User: A phenylalanine on a loop stands out in the largely helical binding site of this target, a DUF6247 family protein from Mycobacteriaceae, or possibly one domain of it.

Target: MPEDALLPRNGPAIRAALAKAAPDELPEFEAEFRIALAETDNNFDLARMNRVLDRWLGRLHLRLKPPTES

Starting minibinder: SDKELLELSIAELNIVERLTSRLKKKAPKMPREEVINAAKILLGRLDWINIDLEKVKKEFPEKVEELEKRIAEQKKILEEILKEYEN

The two are predicted to dock like this:
Amino acid sequence: MPEDALLPRNGPAIRAALAKAAPDELPEFEAEFRIALAETDNNFDLARMNRVLDRWLGRLHLRLKPPTES
Amino acid sequence: SDKELLELSIAELNIVERLTSRLKKKAPKMPREEVINAAKILLGRLDWINIDLEKVKKEFPEKVEELEKRIAEQKKILEEILKEYEN
């Protein structure tokens, strides 16, 4: 079952996947999302929140690639 | 700490409420797909806040109940926007 095909593009799904795949990165994701939310509050420009979601979804896809096994 | 997580949740809910209000006002002048994307992002953040609030509900039951009502109100607004724009 491919996890990247089922991972919704939203904060809770990315947060849950990071907790499993790369828990050390979770504080960075939470901080980036919080900063992006605060910036959106100032200017109502969702571009930074979109970039945070896309970047972290992409990083998760790279980490969830099947391991190379013989 | 539970107290710090509660304070963070309150601050973020305040922001989401303001963004939801602004989205509702600006949506008629925005591209449809941007409205849909914004609403989904905000709904996701509200779900995130709900998850965090469950972690502190035993210690702060009255405050969490208040915040859950505010979250439910915002979710209703955002879901109505999605209904209108997703077709």
């Amino acid at each position: 079952m491919p996890e990247d095909a089922l991972l919704p593009r939203n904060g809770p799904a990315i947060r849950a996947a990071l907790a499993k795949a790369a828990p050390d990165e979770l504080p960075e994701f939470e901080a980036e999302f919080r900063i992006a939310l605060a910036e959106t509050d100032n200017n109502f420009d969702l571009a930074r929140m979109n970039r945070v979601l896309d970047r972290w979804l992409g990083r998760l896809h790279l980490r969830l690639k099947p391991p190379t096994e013989s | 700490s539970d107290k710090e997580l509660l304070e963070l949740s309150i601050a973020e809910l305040n922001i989401v409420e303001r963004l939801t209000s602004r989205l509702k006002k600006k949506a008629p002048k925005m591209p449809r797909e941007e409205v849909i994307n914004a609403a989904k992002i905000l709904l996701g953040r509200l779900d995130w806040i709900n998850i965090d609030l469950e972690k502190v509900k035993k210690e702060f039951p009255e405050k969490v109940e208040e915040l859950e009502k505010r979250i439910a109100e915002q979710k209703k607004i955002l879901e109505e926007i999605l209904k209108e724009y997703e077709n």

How do they meet?

Reply: That residue, target Phe44, meets the binder's first helix, which also runs past target Arg34, Leu37 and Asp41. The second helix reaches target Gly11, Arg15, Phe33 and Met49. All structures and outcomes here come from computed predictions, not from measurements. Each variant mutates the incumbent, the best binder so far, and is compared with it.

User: What's the verdict on Gly44→Ser + Trp48→Phe?

Reply: Binder Gly44 grazes target Pro12, while Trp48 rests against target Gly11, Arg15, Phe29, Glu30 and Phe33. Unfavourable, with much weaker predicted binding. No reliable bound arrangement emerges, so contacts cannot explain the loss.

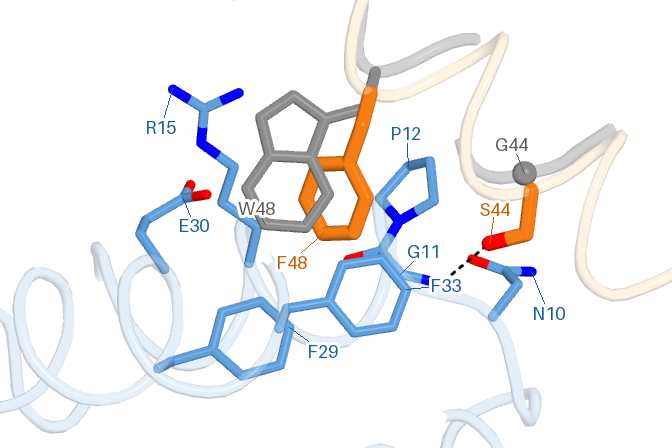
Trp48→Phe and Gly44→Ser near target Gly11, Pro12 and Phe33, with old side chains gray, new ones orange and target residues blue. Here and below, any dashes link polar atoms that lie close in one sampled model; some don't hold up in repeat predictions, and the text doesn't count them.

User: Will Glu12→Tyr + Arg18→Lys + Leu23→Asp let the binder engage the target more strongly?

Reply: Glu12 and Arg18 form salt bridges with target Arg34 and Asp41 respectively, and Leu23 touches target Phe44. No, far less strongly in the prediction, with no dependable placement. Losing a charge pair and putting a carboxylate beside an aromatic ring could both hurt.

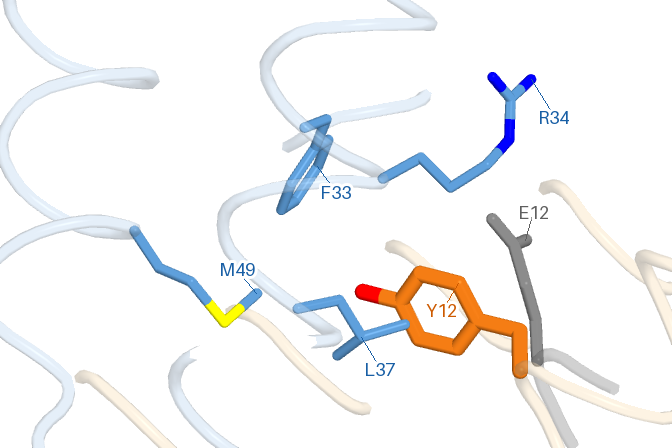
Glu12→Tyr, overlaid on the earlier design's pose, near target Arg34 and Leu37.

User: How does Arg18→Asn + Met30→Phe + Ile41→Trp fare against the incumbent?

Reply: Arg18 pairs with target Asp41, Met30 brushes target Phe44 from a loop, and Ile41 meets target Met49 and Leu53. It is predicted to fare far worse. Its position is uncertain, but asparagine cannot keep the salt bridge, and tryptophan may be too bulky.

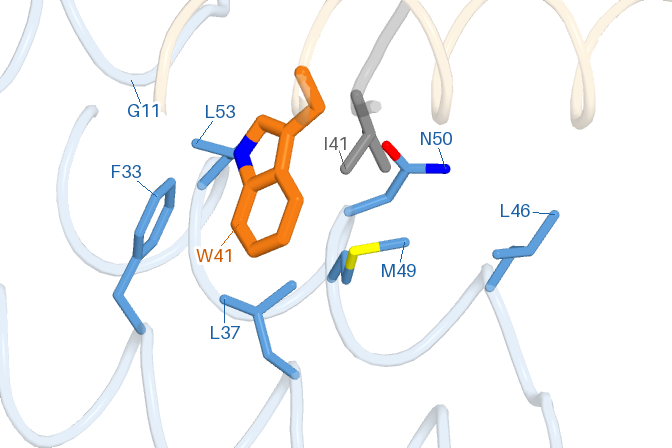
Ile41→Trp near target Leu46, Met49 and Leu53.

User: State whether Leu19→Val + Arg22→Tyr + Trp48→Arg is favourable or unfavourable for binding.

Reply: Leu19 touches target Thr40 and Phe44, Arg22 bonds to target Asp41's side chain and backbone, and Trp48 covers the patch around target Phe33. Strongly unfavourable, as modelled, with no convincing complex. Lost nonpolar packing and a lost salt bridge are both plausible causes.

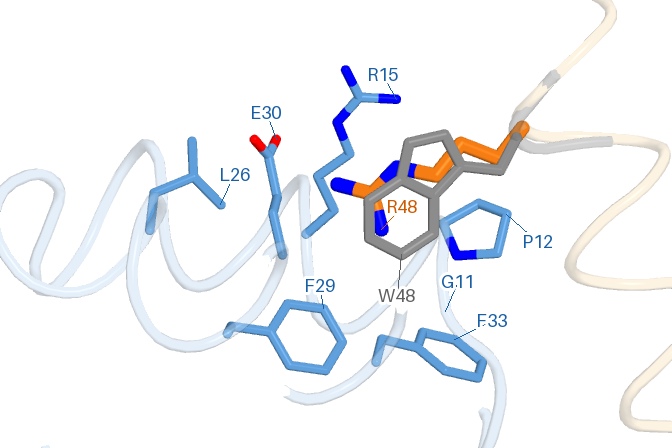
Trp48→Arg, overlaid on the earlier design's pose, near target Arg15, Glu30 and Phe33.

User: Does Val16→Leu + Met30→Val + Arg45→Pro make a better or a worse binder?

Reply: Val16 touches target Leu37, Met30 skims target Phe44, and Arg45 lies across target Phe33 and Leu37. A worse binder is predicted, and its docking is unresolved. Proline probably disturbs the second helix, though its effect isn't isolated.

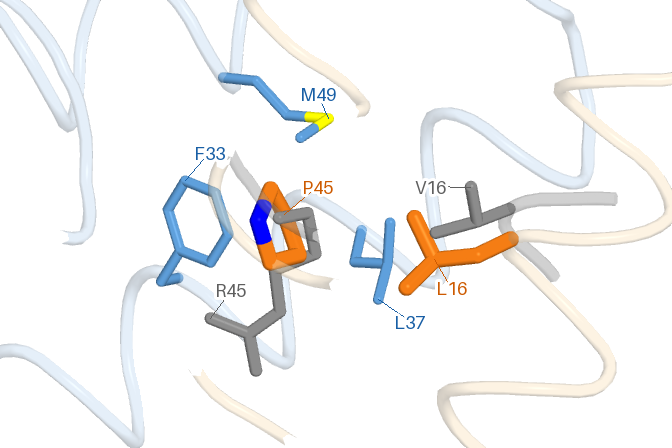
Arg45→Pro and Val16→Leu near target Phe33, Leu37 and Met49.

User: What's the verdict on Glu12→Asp + Asn37→Tyr + Asp47→Phe?

Reply: Glu12 pairs with target Arg34, Asn37 hydrogen-bonds to target Arg9 and Asn50, and Asp47 just reaches target Pro12. Unfavourable, with far weaker computed binding. There is no trustworthy geometry, but a shorter acid and a bulky tyrosine might disrupt those polar links.

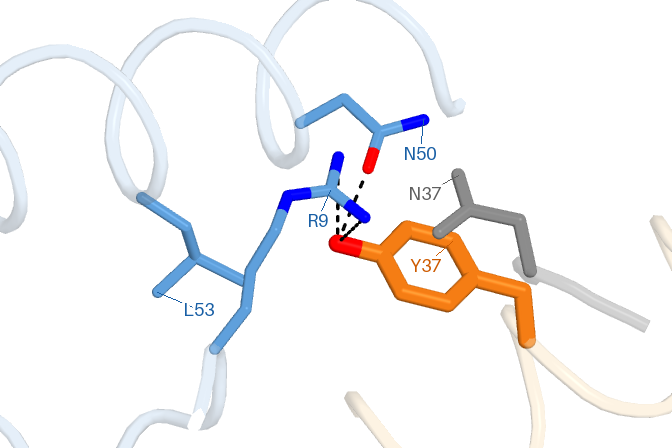
Asn37→Tyr near target Arg9, Asn50 and Leu53.

User: Will Ile15→Glu + Asp47→His let the binder engage more strongly?

Reply: Ile15 sits against target Leu37 and Asp41, and Asp47 at the edge of target Pro12. No, much less strongly, the prediction says, and the starting design remains the incumbent. The binding mode is unclear, though target Asp41 may repel the new glutamate.

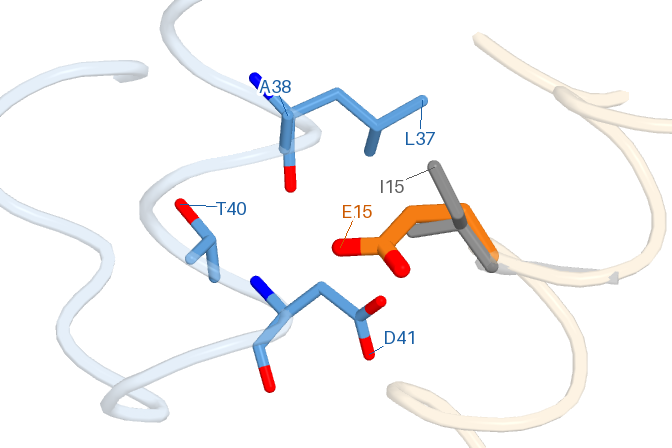
Ile15→Glu, overlaid on the earlier design's pose, near target Leu37 and Asp41.

User: Briefly, how does Leu23→Phe + Arg45→Met fare?

Reply: Leu23 touches target Phe44, and Arg45 lies over target Phe33 and Leu37. It fares far better in the prediction and becomes the incumbent. Both new residues keep those partners, while target Arg34 gains packing with binder Trp48 and a salt bridge with binder Asp52. Methionine probably suits this nonpolar patch better than charged arginine, and Phe23 offers ring-to-ring packing. Neither can be credited alone.

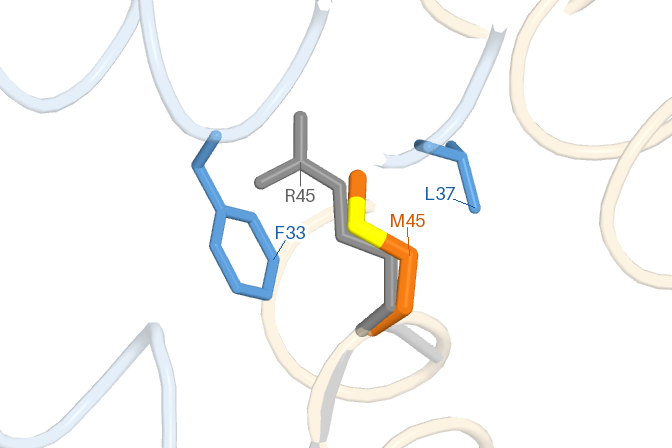
Arg45→Met near target Phe33 and Leu37.

User: On this incumbent, is Gly44→Ser + Trp48→Phe favourable or unfavourable?

Reply: Gly44 grazes target Asn10 and Pro12, and Trp48's patch now includes target Pro12 and Arg34. Unfavourable, as computed. Ser44 meets target Asn10 and hydrogen-bonds to target Gly11's backbone, while Phe48's backbone bonds to target Arg15. However, binder Asn37 loses its hydrogen bonds and Ile41 leaves target Leu53. Adding a side chain at binder position 44 may shift the helix.

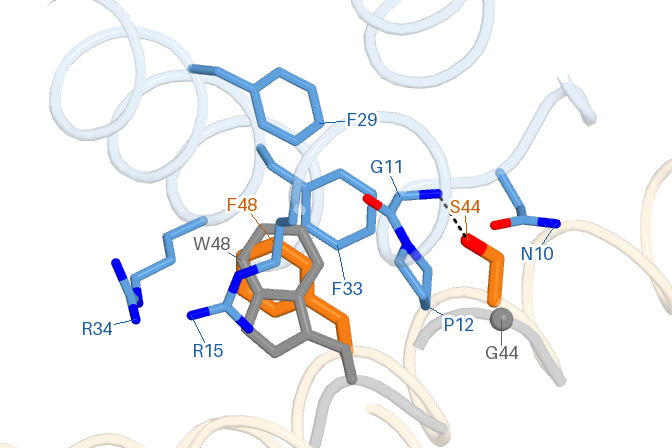
Trp48→Phe and Gly44→Ser near target Asn10, Gly11 and Arg15.

User: Does Glu7→Lys + Lys26→Leu + Trp48→Phe give a better or a worse binder?

Reply: Glu7 has no lasting target contact, Lys26 touches target Phe44, and Trp48 spans the patch from target Gly11 to Arg34. A better binder by prediction, so all three mutations carry forward. Lys7 still has no steady partner, and Leu26 stays on target Phe44, joined by binder Ala38. Phe48 gives up target Phe29 but adds a backbone hydrogen bond to target Arg15. Binder Ile15 gains target Ala38, and Val16 regains target Leu37.

The smaller ring may let the helices settle closer, and leucine may suit an aromatic neighbour better than lysine. This also casts suspicion on Ser44 in the earlier Phe48 variants.

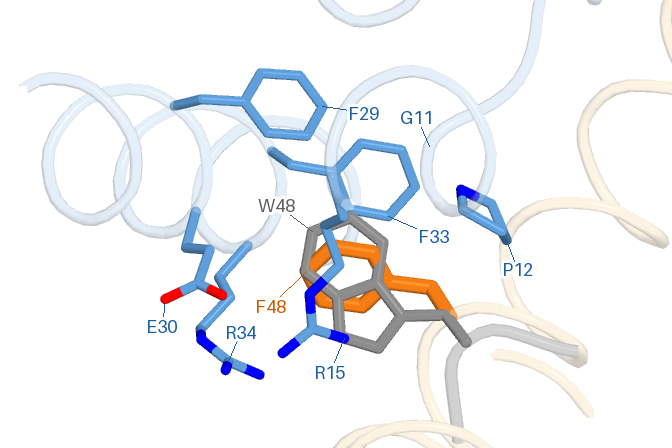
Trp48→Phe near target Pro12, Arg15 and Phe33.

User: What's the verdict on Leu26→Ile + Ile41→Thr + Phe48→Met?

Reply: Leu26 touches target Phe44, Ile41 now meets target Leu46, and Phe48 lies among target Pro12, Arg15 and Phe33. Unfavourable, with much weaker binding expected. Ile26 keeps its partner and Thr41 hydrogen-bonds to target Asn50, but Met48 loses target Glu30, Arg34 and the bond to Arg15. Binder Ala38 and Leu42 also leave target Phe44. The new hydrogen bond apparently cannot repay the lost packing.

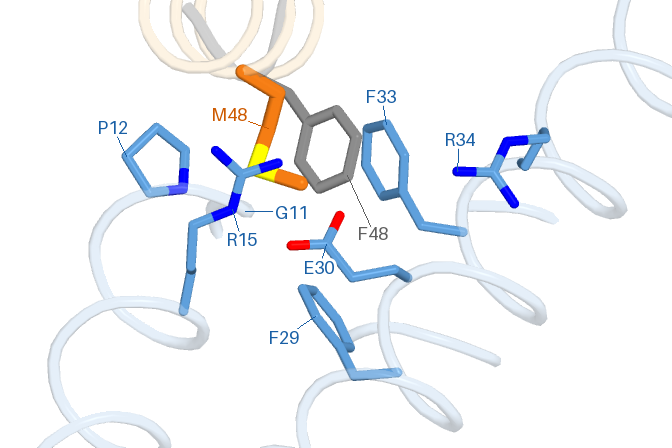
Phe48→Met near target Arg15, Phe29 and Phe33.

User: Will Gly44→Ser + Phe48→Trp let the binder engage more strongly?

Reply: Gly44 lightly contacts target Asn10, Pro12 and Phe33, and Phe48 holds its backbone bond to target Arg15. No, far less strongly, as modelled. Ser44 rests on target Asn10, and Trp48 reaches target Phe29 but drops that bond. The contacts recently gained by binder Ile15, Val16 and Ala38 disappear, suggesting that the extra bulk changes how the binder sits.

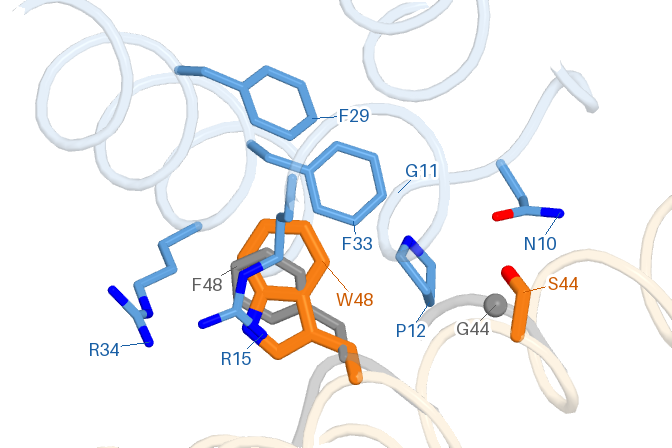
Phe48→Trp and Gly44→Ser near target Asn10, Arg15 and Phe29.

User: How does Leu42→Arg + Phe48→His compare with the incumbent?

Reply: Leu42 leans on target Phe44, and Phe48 on the patch around target Phe33. It is predicted to fare far worse, with no credible placement. Both mutations make hydrophobic contact points more polar, which likely costs packing.

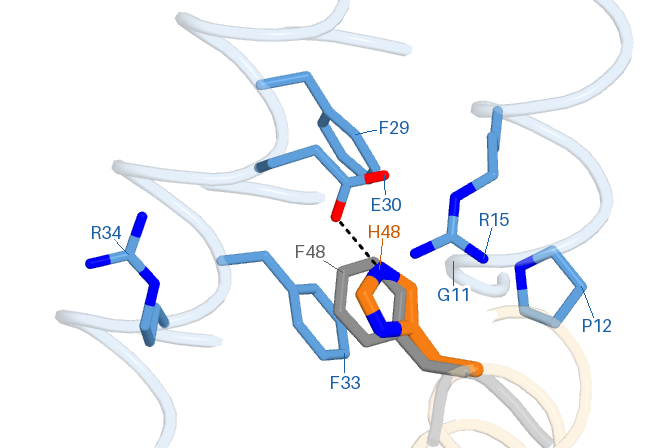
Phe48→His near target Pro12, Arg15 and Phe33.

User: State whether Phe23→Leu + Met45→Lys is favourable or unfavourable.

Reply: Phe23 meets target Phe44, and Met45 now nestles among target Phe33, Leu37, Thr40 and Met49. Strongly unfavourable in the prediction. Leu23 keeps its partner, but Lys45 retains only target Phe33 and Leu37, and binder Ala38 and Leu42 leave target Phe44. As with the original arginine, a charge seems poorly suited here, although the lost ring at position 23 may also matter.

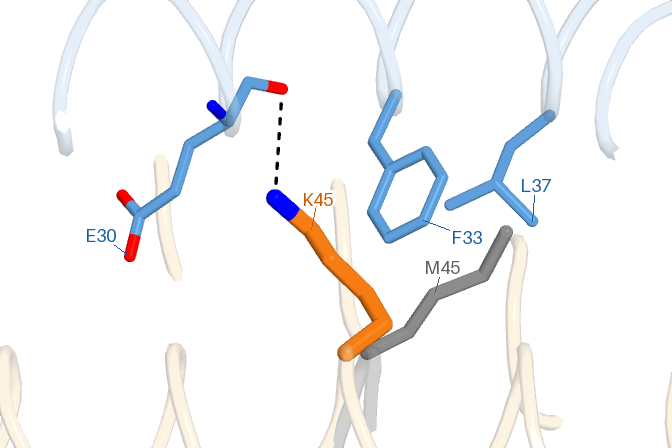
Met45→Lys, with the old binder overlaid on the new pose, near target Glu30, Phe33 and Leu37.

User: Would Ile15→Met + Leu19→Asn + Phe48→Tyr make this a better or a worse binder?

Reply: Ile15 touches target Leu37, Ala38 and Asp41, Leu19 meets target Thr40 and Phe44, and Phe48 adjoins target Arg15, Glu30 and Phe33. Neither; predicted binding stays comparable, and the incumbent stands. Met15 and Asn19 keep the same partners. Tyr48 adds hydrogen bonds to target Arg15 and Glu30, while binder Val16, Met45 and Ile51 lose some packing. The gains and losses may cancel.

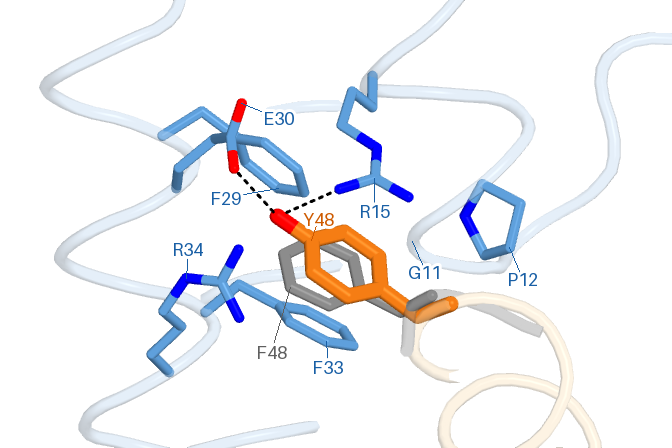
Phe48→Tyr near target Arg15, Glu30 and Phe33.

User: What's the verdict on Phe23→Trp + Phe48→Trp?

Reply: Phe23 rests against target Phe44, and Phe48 against the patch around target Arg15 and Phe33. Unfavourable, with weaker modelled binding. Trp23 adds target Leu46 and Trp48 adds target Phe29, but the backbone bond to target Arg15 goes, and binder Ile15, Val16 and Ala38 again lose contacts. Those losses accompany both returns to Trp48, suggesting that its ring is oversized.

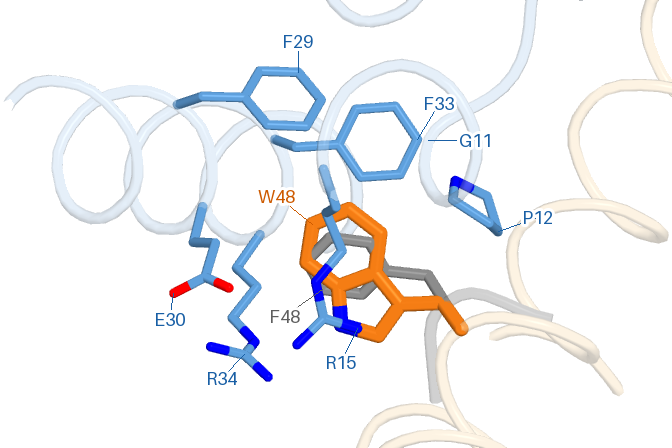
Phe48→Trp near target Arg15, Phe29 and Phe33.

User: Will Ile15→Tyr + Leu19→Asn let the binder engage more strongly?

Reply: Ile15 lies against target Leu37, Ala38 and Asp41, and Leu19 against target Thr40 and Phe44. No, less strongly, by prediction. All those contacts persist, and Asn19 adds hydrogen bonds to target Thr40, so the contacts don't explain the decline. Asn19 also appears in the comparable variant, which hints at Tyr15, unless the other mutations there mask a cost.

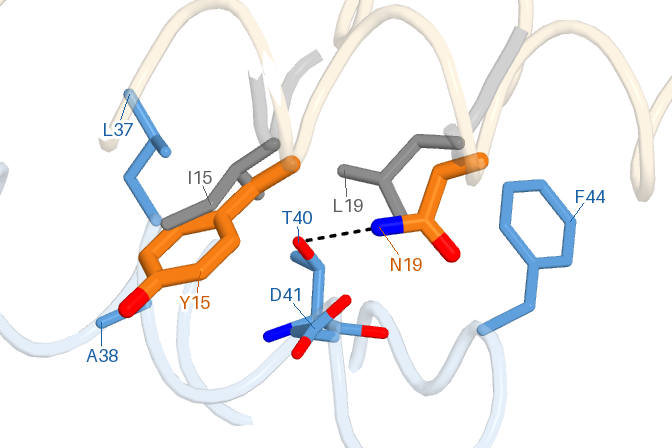
Leu19→Asn and Ile15→Tyr near target Leu37, Thr40, Asp41 and Phe44.

User: Which design comes out best overall?

Reply: The one carrying Glu7→Lys + Leu23→Phe + Lys26→Leu + Arg45→Met + Trp48→Phe. It is predicted to bind far better than the start, with a confidently modelled interface.

Final sequence: SDKELLKLSIAELNIVERLTSRFKKLAPKMPREEVINAAKILLGMLDFINIDLEKVKKEFPEKVEELEKRIAEQKKILEEILKEYEN

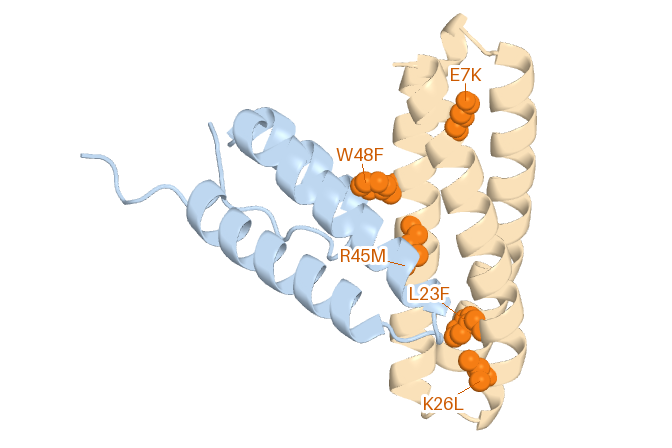
The whole final complex, with the target pale blue, the binder pale orange and side chains that differ from the start as orange spheres.

User: What does this target want from a binder?

Reply: The predictions favour hydrophobic packing in three places, though every variant combines mutations, so individual preferences are inferred. Around target Phe44, they favour binder Phe23 and Leu26, supported by Leu19, Ala38 and Leu42. Over target Phe33, Leu37 and Met49, they favour an uncharged, flexible side chain like Met45. Among target Gly11, Pro12, Arg15 and Phe33, they favour phenylalanine at binder position 48, with tyrosine a possible alternative.

The best design also keeps its salt bridges: binder Glu12 to target Arg34, Arg18 and Arg22 to target Asp41, and Asp52 to target Arg15 and Arg34.

On the binder, the predictions argue against charges at positions 15, 23, 42 and 45, proline in the second helix, and serine in place of Gly44. At position 48, variants with arginine, histidine or methionine fare poorly, and tryptophan seems less suitable than phenylalanine. Extra hydrogen bonds bring no predicted gain here when they come at the expense of packing.